The target was the dual-action ribosomal maturation protein DarP from Cellvibrionales.

Target sequence: MTDSDIKNNTDNDNNEEDLVSKSQLKRDSHALQDMGSKLVEMPLGQLAKFNLPDNLKDAITEARRLKNREGKRRQLQYIGKLMRTADISFIEETLERMDHQSQTYRQHFMQLETLRDRLISQGNPVIEELMEKYPTADRQQLRNLQRQAARELELKKAPTASKKIFAYLRQLSE

Starting minibinder sequence: SLREEIEDKFFELMMELFEEVKENAEEVAKEKGISVEEAEKEMKDPLYDLMWEFMKALKEAFQ

This is the structural model for those sequences.
């Protein structure tokens, strides 16, 4: 037990809890400023999804207009203060939902890139995998595109079939 | 539909940009003193962000 005996007030057997609360508040203040900073840099169309109170929207708009580094820093601190009285849970949930959606979309796109590369390099085994995953896929089209893409890659030509494969996989996955 | 045509053109451009990443990743890696894999990630990250933002903006424009 750390000795904040100078706390001295004993008023509150909650001295240790007060220290944890103060430490918690400092972390919460940084988290609130981080959230505010994310909102300030966010496209205006997406800000509408947060249902921000007018005072917070005004503060964010002002922060976006400020070019002075010290003024912007103070405005971000003010935004963090306003965040304490806002619906933090909703704002945090909305940020997390948007981040999850963004990461899911990125992973999906990366998987399509990988699948395209595998199709081009491996051919028929991947075609069979695609037919099982996407029963509506056209086997003949996949084979034709794969052969063209492999030929273009071998001859170091422009990868026109590779682009078509990606577009087709994107269509199938939708 | 017009939305689908815009999406197709956008993704064609994005694929061209990803090819540029592959073609230039080794040179960028040498310039920055990082691995080729790290260079590709650094070059692709903003492109993935752009794709996500574009798709959201397009969806909003056509609703």

None of these binders was made or tested, so all structures and binding effects are predictions.

## Mutant 1

Our model suggested that the binder mutations D45->E, Y48->R and M55->T severely hindered recognition of the target. Originally, D45 formed a salt bridge with DarP R106, and M55 rested on DarP Y105. Y48 lay against the target's R106, F109 and M110 and hydrogen-bonded to its E113. The mutant could not be placed reliably, perhaps partly because R48 brought a positive charge near DarP R106.

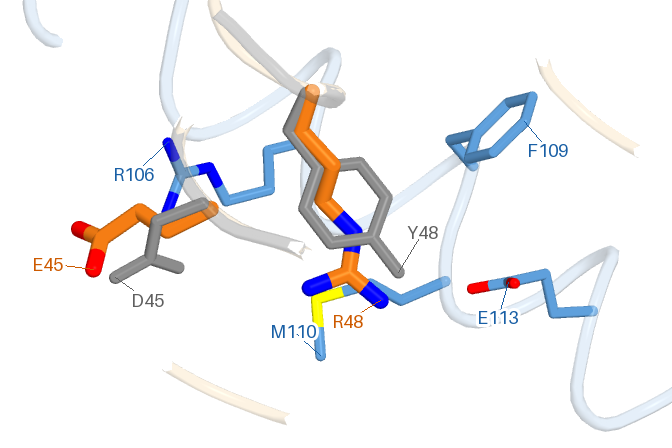
Y48->R and D45->E overlaid on the earlier pose near DarP R106, F109, M110 and E113, with old side chains gray, new ones orange and target residues blue. Only one of the repeated predictions is pictured each time, with dashes for its possible hydrogen bonds; only those that persist from model to model count as bonds in the text.

## Mutant 2

Once K44->R, Y48->L and W52->T were introduced, the design became a far weaker predicted binder, with no dependable pose. Arginine kept the charge that had paired K44 with DarP E113. However, leucine lacks Y48's hydroxyl, and threonine probably could not cover the target's Q101, S102 and Y105 as W52 had.

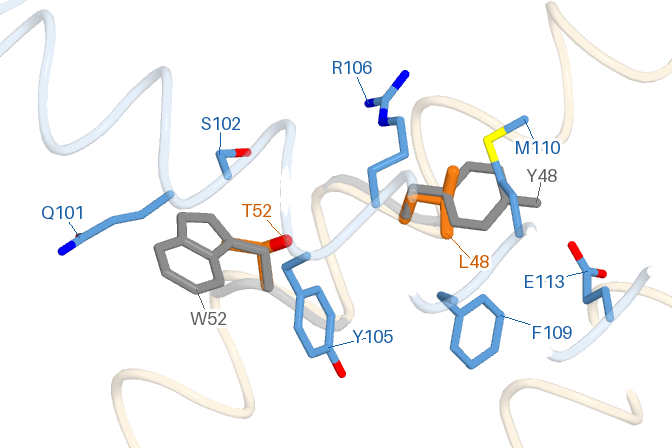
Y48->L and W52->T overlaid on the earlier pose near DarP Y105, R106 and F109.

## Mutant 3

All told, the F11->E, F18->D variant was predicted to bind much more weakly. Both phenylalanines had touched DarP F109, and F11 also lay against DarP R170. No convincing complex emerged, plausibly because burying carboxylates against a nonpolar ring costs them their favorable contact with water.

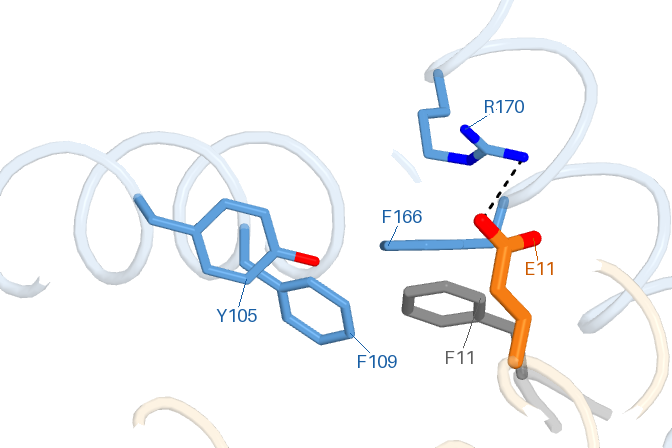
F11->E with DarP Y105, F109, F166 and R170.

## Mutant 4

Binding was evaluated for M15->D, which hurt predicted affinity and left the pose uncertain. Methionine had leaned on DarP F166, an aromatic surface that short, charged aspartate probably suited poorly.

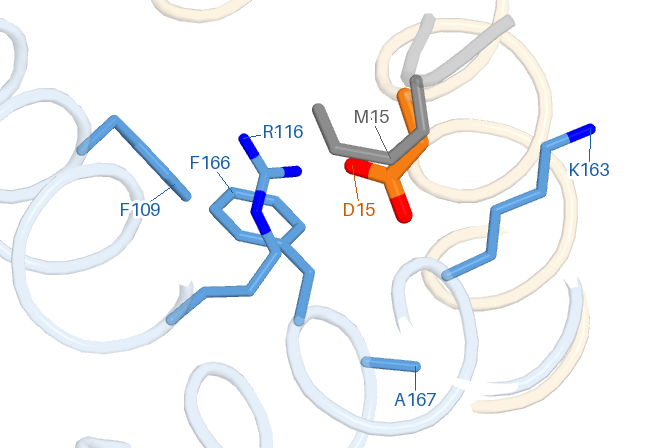
M15->D with DarP F109, K163 and F166.

## Mutant 5

Our model suggested that F11->W hindered recognition, and it found no trustworthy pose. Tryptophan is also aromatic, but its larger ring system may not have fitted where phenylalanine met the target's F109 and R170.

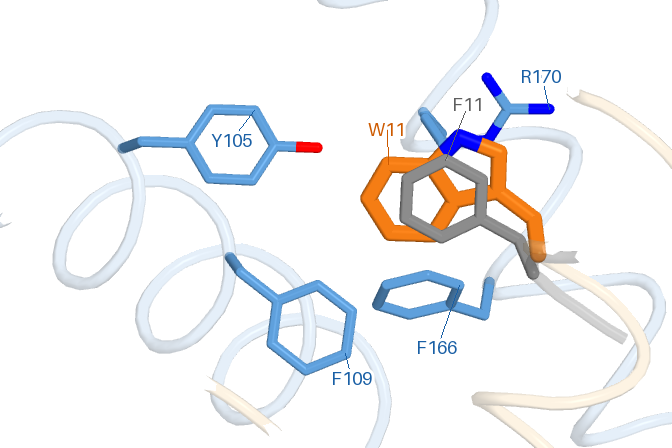
F11->W with DarP Y105, F109, F166 and R170.

## Mutant 6

With E7->Q and M15->V, the design became a much weaker predicted binder and lacked a reliable pose. Glutamine gave up the charge behind E7's salt bridge to DarP R170. Valine, though hydrophobic, is shorter than methionine and less favorable in helices, so it may have missed DarP F166.

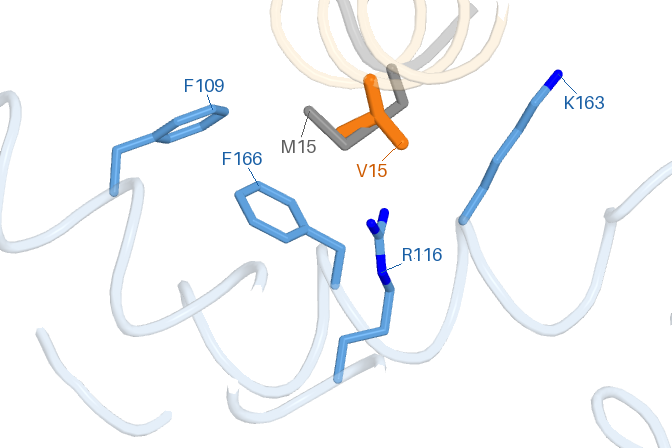
M15->V overlaid on the earlier pose near DarP F109, K163 and F166.

## Mutant 7

Overall, the F18->I, E19->L, E60->V variant bound more weakly in the prediction. F18 had rested on DarP F109, whereas I18 only grazed DarP E113. L19 kept the contact with DarP P159, and position 60 remained peripheral. Elsewhere, binder F11 gained contact with DarP Y105, but binder D45 lost a backbone hydrogen bond with DarP R106. Poorer coverage of the target's F109 may have contributed.

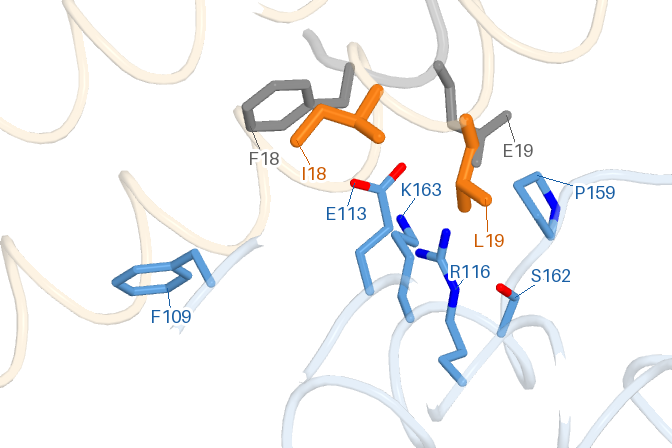
E19->L and F18->I with DarP F109, E113 and P159.

## Mutant 8

Binding was computed for E16->R with D49->S, which hurt it badly and gave no credible pose. The binder's E16 and D49 had formed salt bridges with the target's K163 and R106, respectively. Reversing one charge and removing the other probably spoiled this complementarity on both binder helices.

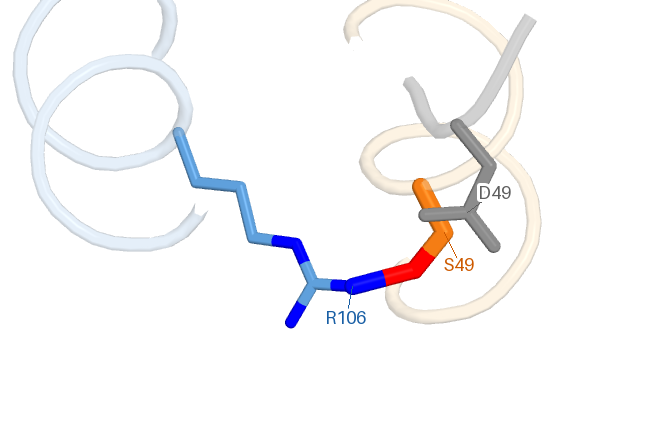
D49->S with DarP R106.

## Mutant 9

Our model suggested that E16->D enhanced recognition. Aspartate kept the salt bridge to DarP K163, and binder Y48 gained packing against DarP E113. The shorter side chain may have held its charge in a better position, though the contacts did not establish this. This mutant became the best design so far.

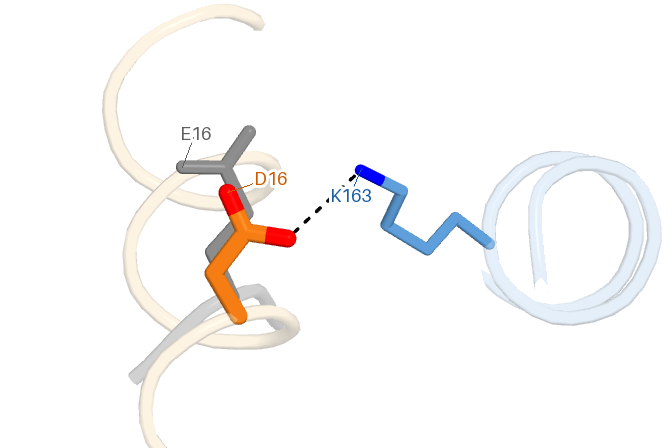
E16->D with DarP K163.

## Mutant 10

Once Y48->N was introduced, the design became a far weaker predicted binder than the best design so far, and its placement was unreliable. Asparagine can form hydrogen bonds, but probably lacked the reach and surface with which tyrosine spanned the target's R106, M110 and E113.

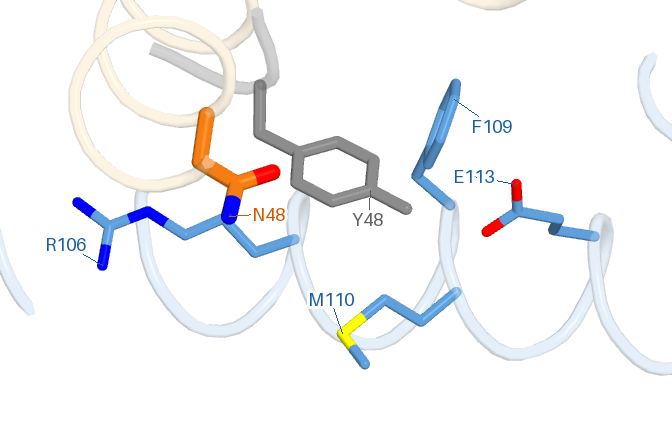
Y48->N with DarP R106, F109, M110 and E113.

## Mutant 11

All told, the Y48->L, M51->L variant was expected to bind more weakly. L48 still lay against the target's R106, F109 and M110, but could not hydrogen-bond to its E113. L51 touched DarP Y105 as well as F109, which methionine had contacted. Hydrophobic bulk at position 48 apparently could support the pose, while the missing hydroxyl may have cost predicted affinity.

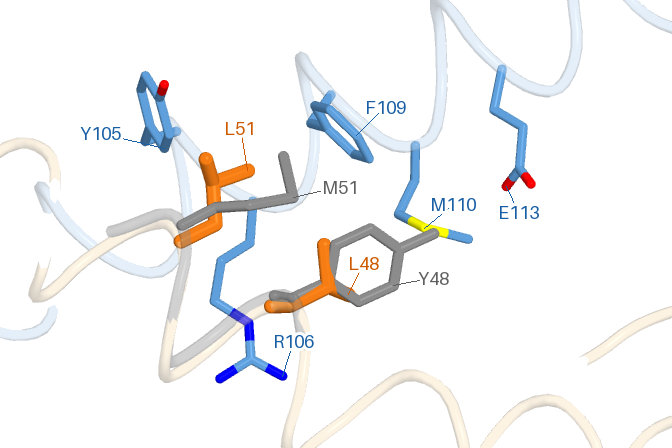
Y48->L and M51->L with DarP Y105, R106, F109, M110 and E113.

## Mutant 12

Binding was modelled for F18->K with Y48->E, which hurt it greatly and yielded no clear pose. In the best design so far, F18 only brushed DarP E113, while Y48 hydrogen-bonded to it. Glutamate at position 48 removed a broad ring and may have repelled that acidic target residue.

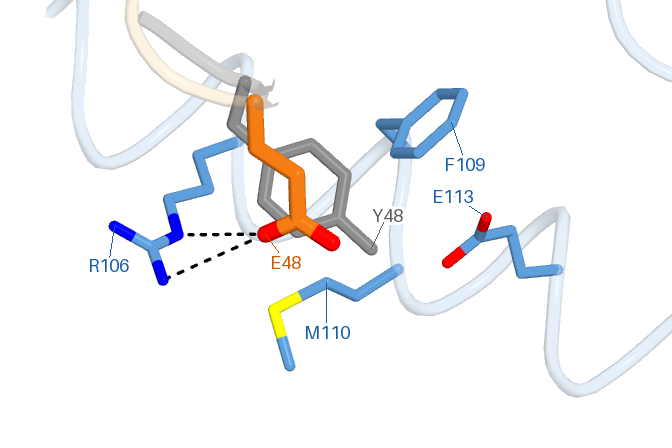
Y48->E with DarP R106, F109, M110 and E113.

## Mutant 13

Our model suggested that F11->M, D16->Q and E19->K strongly hindered recognition, leaving the binder's position unresolved. The mutations removed the ring against DarP F109 and R170, neutralized the partner of DarP K163, and reversed the charge beside DarP P159. Any of these could have contributed.

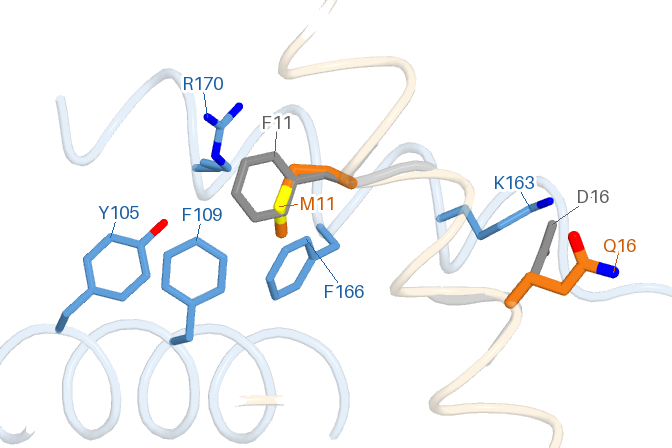
D16->Q and F11->M overlaid on the earlier pose near DarP F109, K163 and R170.

## Mutant 14

With M14->I, K56->L and A57->E, the design became a tighter predicted binder. K56 had only skimmed DarP Q46, whereas L56 settled against it. E57 made a light new contact with DarP P43, and neither residue at position 14 touched the target consistently. Better packing at this edge may have helped, although no mutation was isolated. All three were carried into the new best design so far.

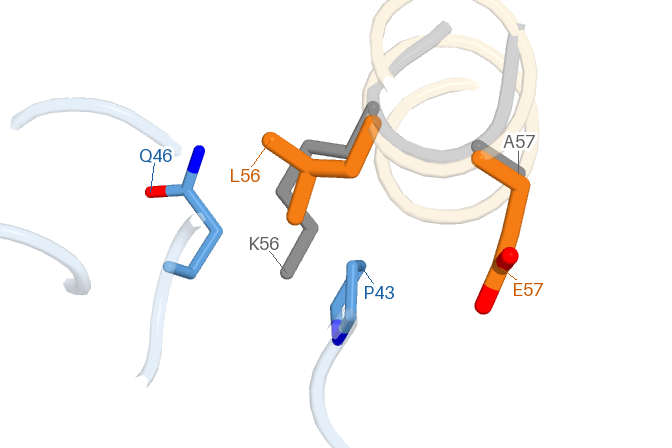
K56->L and A57->E with DarP P43 and Q46.

## Mutant 15

On balance, the W52->F variant was predicted to bind about the same and was not kept. Phenylalanine covered the target's Q101, S102 and Y105 as tryptophan had, suggesting that the smaller aromatic ring sufficed.

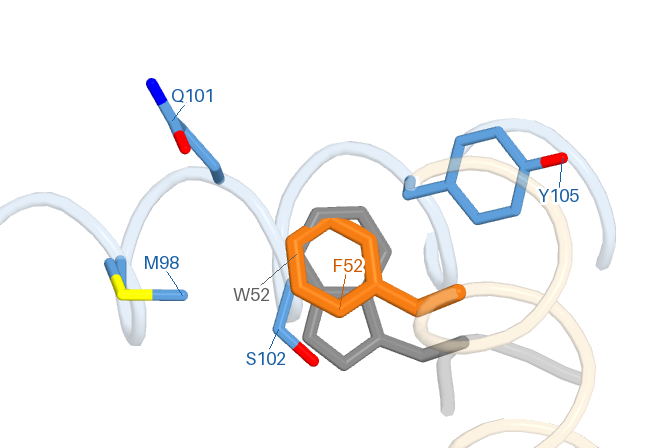
W52->F with DarP Q101, S102 and Y105.

## Mutant 16

Binding was evaluated for D8->L, E12->Q and M51->A, which together neither helped nor hurt predicted affinity and were not retained. L8 gave up the salt bridge to DarP R170 and just reached DarP A167. Position 12 remained in light contact with DarP K163, and A51 still touched DarP F109. Unless opposing effects cancelled, neither D8's charge nor M51's bulk was essential.

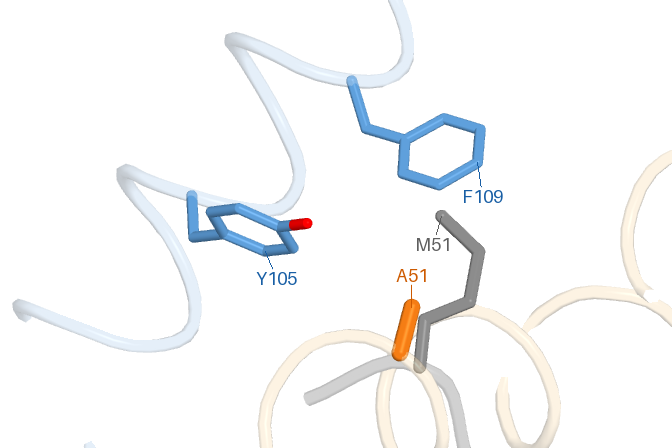
M51->A with DarP Y105 and F109.

## Mutant 17

Our model suggested that E7->K with M51->S enhanced recognition. E7 had paired with DarP R170 but sat near the like-charged DarP E174. Lysine reversed this, forming a salt bridge with the target's E174 and lying along its R170 despite their shared charge.

S51 traded methionine's contact with DarP F109 for packing and a hydrogen bond with DarP Y105, while binder I14 now reached DarP F109. Either mutation could have driven the gain, and both were kept in the new best design so far.

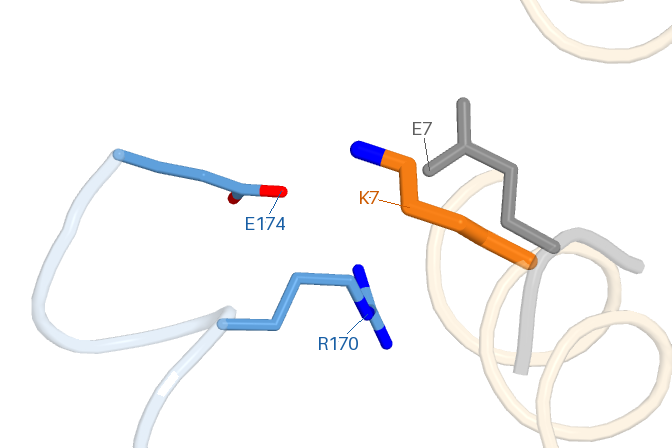
E7->K with DarP R170 and E174.

## Mutant 18

Once K7->M, M15->D and K44->E were introduced, the design became a much weaker predicted binder with no reliable pose. The binder's K7 and K44 had formed salt bridges with the target's E174 and E113, respectively, and neither replacement could do so. M15 had nestled against the target's F109, K163 and F166, where aspartate alone had already been unfavorable.

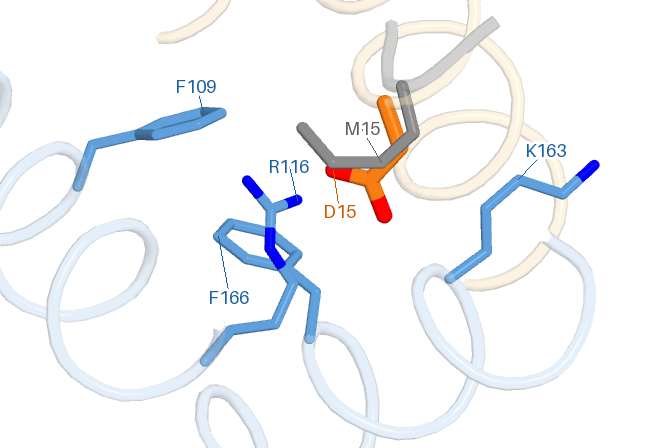
M15->D overlaid on the earlier pose near DarP F109, K163 and F166.

## Mutant 19

All told, the E12->D, E19->W variant bound about the same in the prediction and was not kept. D12 turned a glancing contact with DarP K163 into a salt bridge, and W19 rested on DarP P159 as glutamate had. The new bridge may have added little because binder D16 already paired with that lysine.

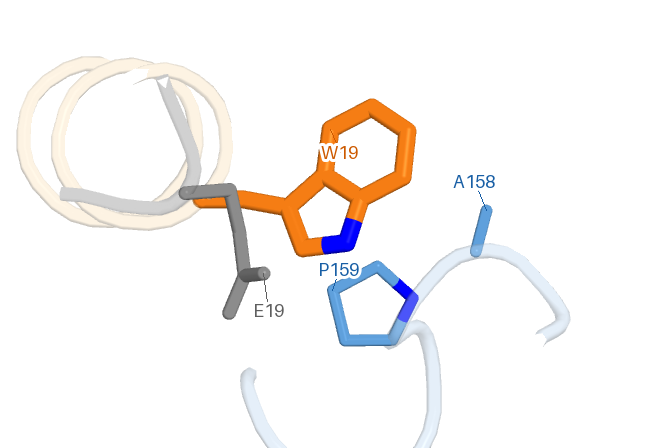
E19->W with DarP A158 and P159.

## The final design

Mutant 17 was the best overall, with a confidently modelled interface and far stronger predicted binding than the starting design. It carried E7->K, M14->I, E16->D, M51->S, K56->L and A57->E.

Final sequence: SLREEIKDKFFELIMDLFEEVKENAEEVAKEKGISVEEAEKEMKDPLYDLSWEFMLELKEAFQ

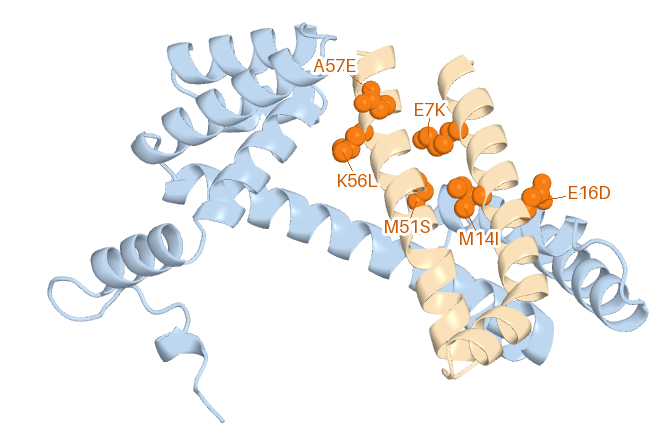
The final complex, with DarP pale blue, the binder pale orange and side chains that differ from the start as orange spheres.

## What the predictions favored

The predictions favored a hydrophobic center against the target's F109 and F166, supplied by binder F11, I14, M15 and F18. Position 48 did best with tyrosine, which combined broad packing with a hydrogen bond to DarP E113. Binder position 52 accepted either tryptophan or phenylalanine against DarP Y105, beside the binder's S51 and M55.

Around this center, the preferred designs matched charges: binder D16 faced DarP K163, binder D45 and D49 faced DarP R106, and binder K7 and K44 faced DarP E174 and E113. At the edge, binder L56 and E57 touched DarP Q46 and P43. Of these, only D16 was assessed alone. Binder positions 8, 12, 19 and 51 appeared more tolerant.

The clearest things to avoid in the binder, according to the predictions, were tryptophan at position 11, aspartate at 15 and asparagine at 48. Combinations that put charges into the hydrophobic center, or removed the negative charge at position 16, also fared poorly.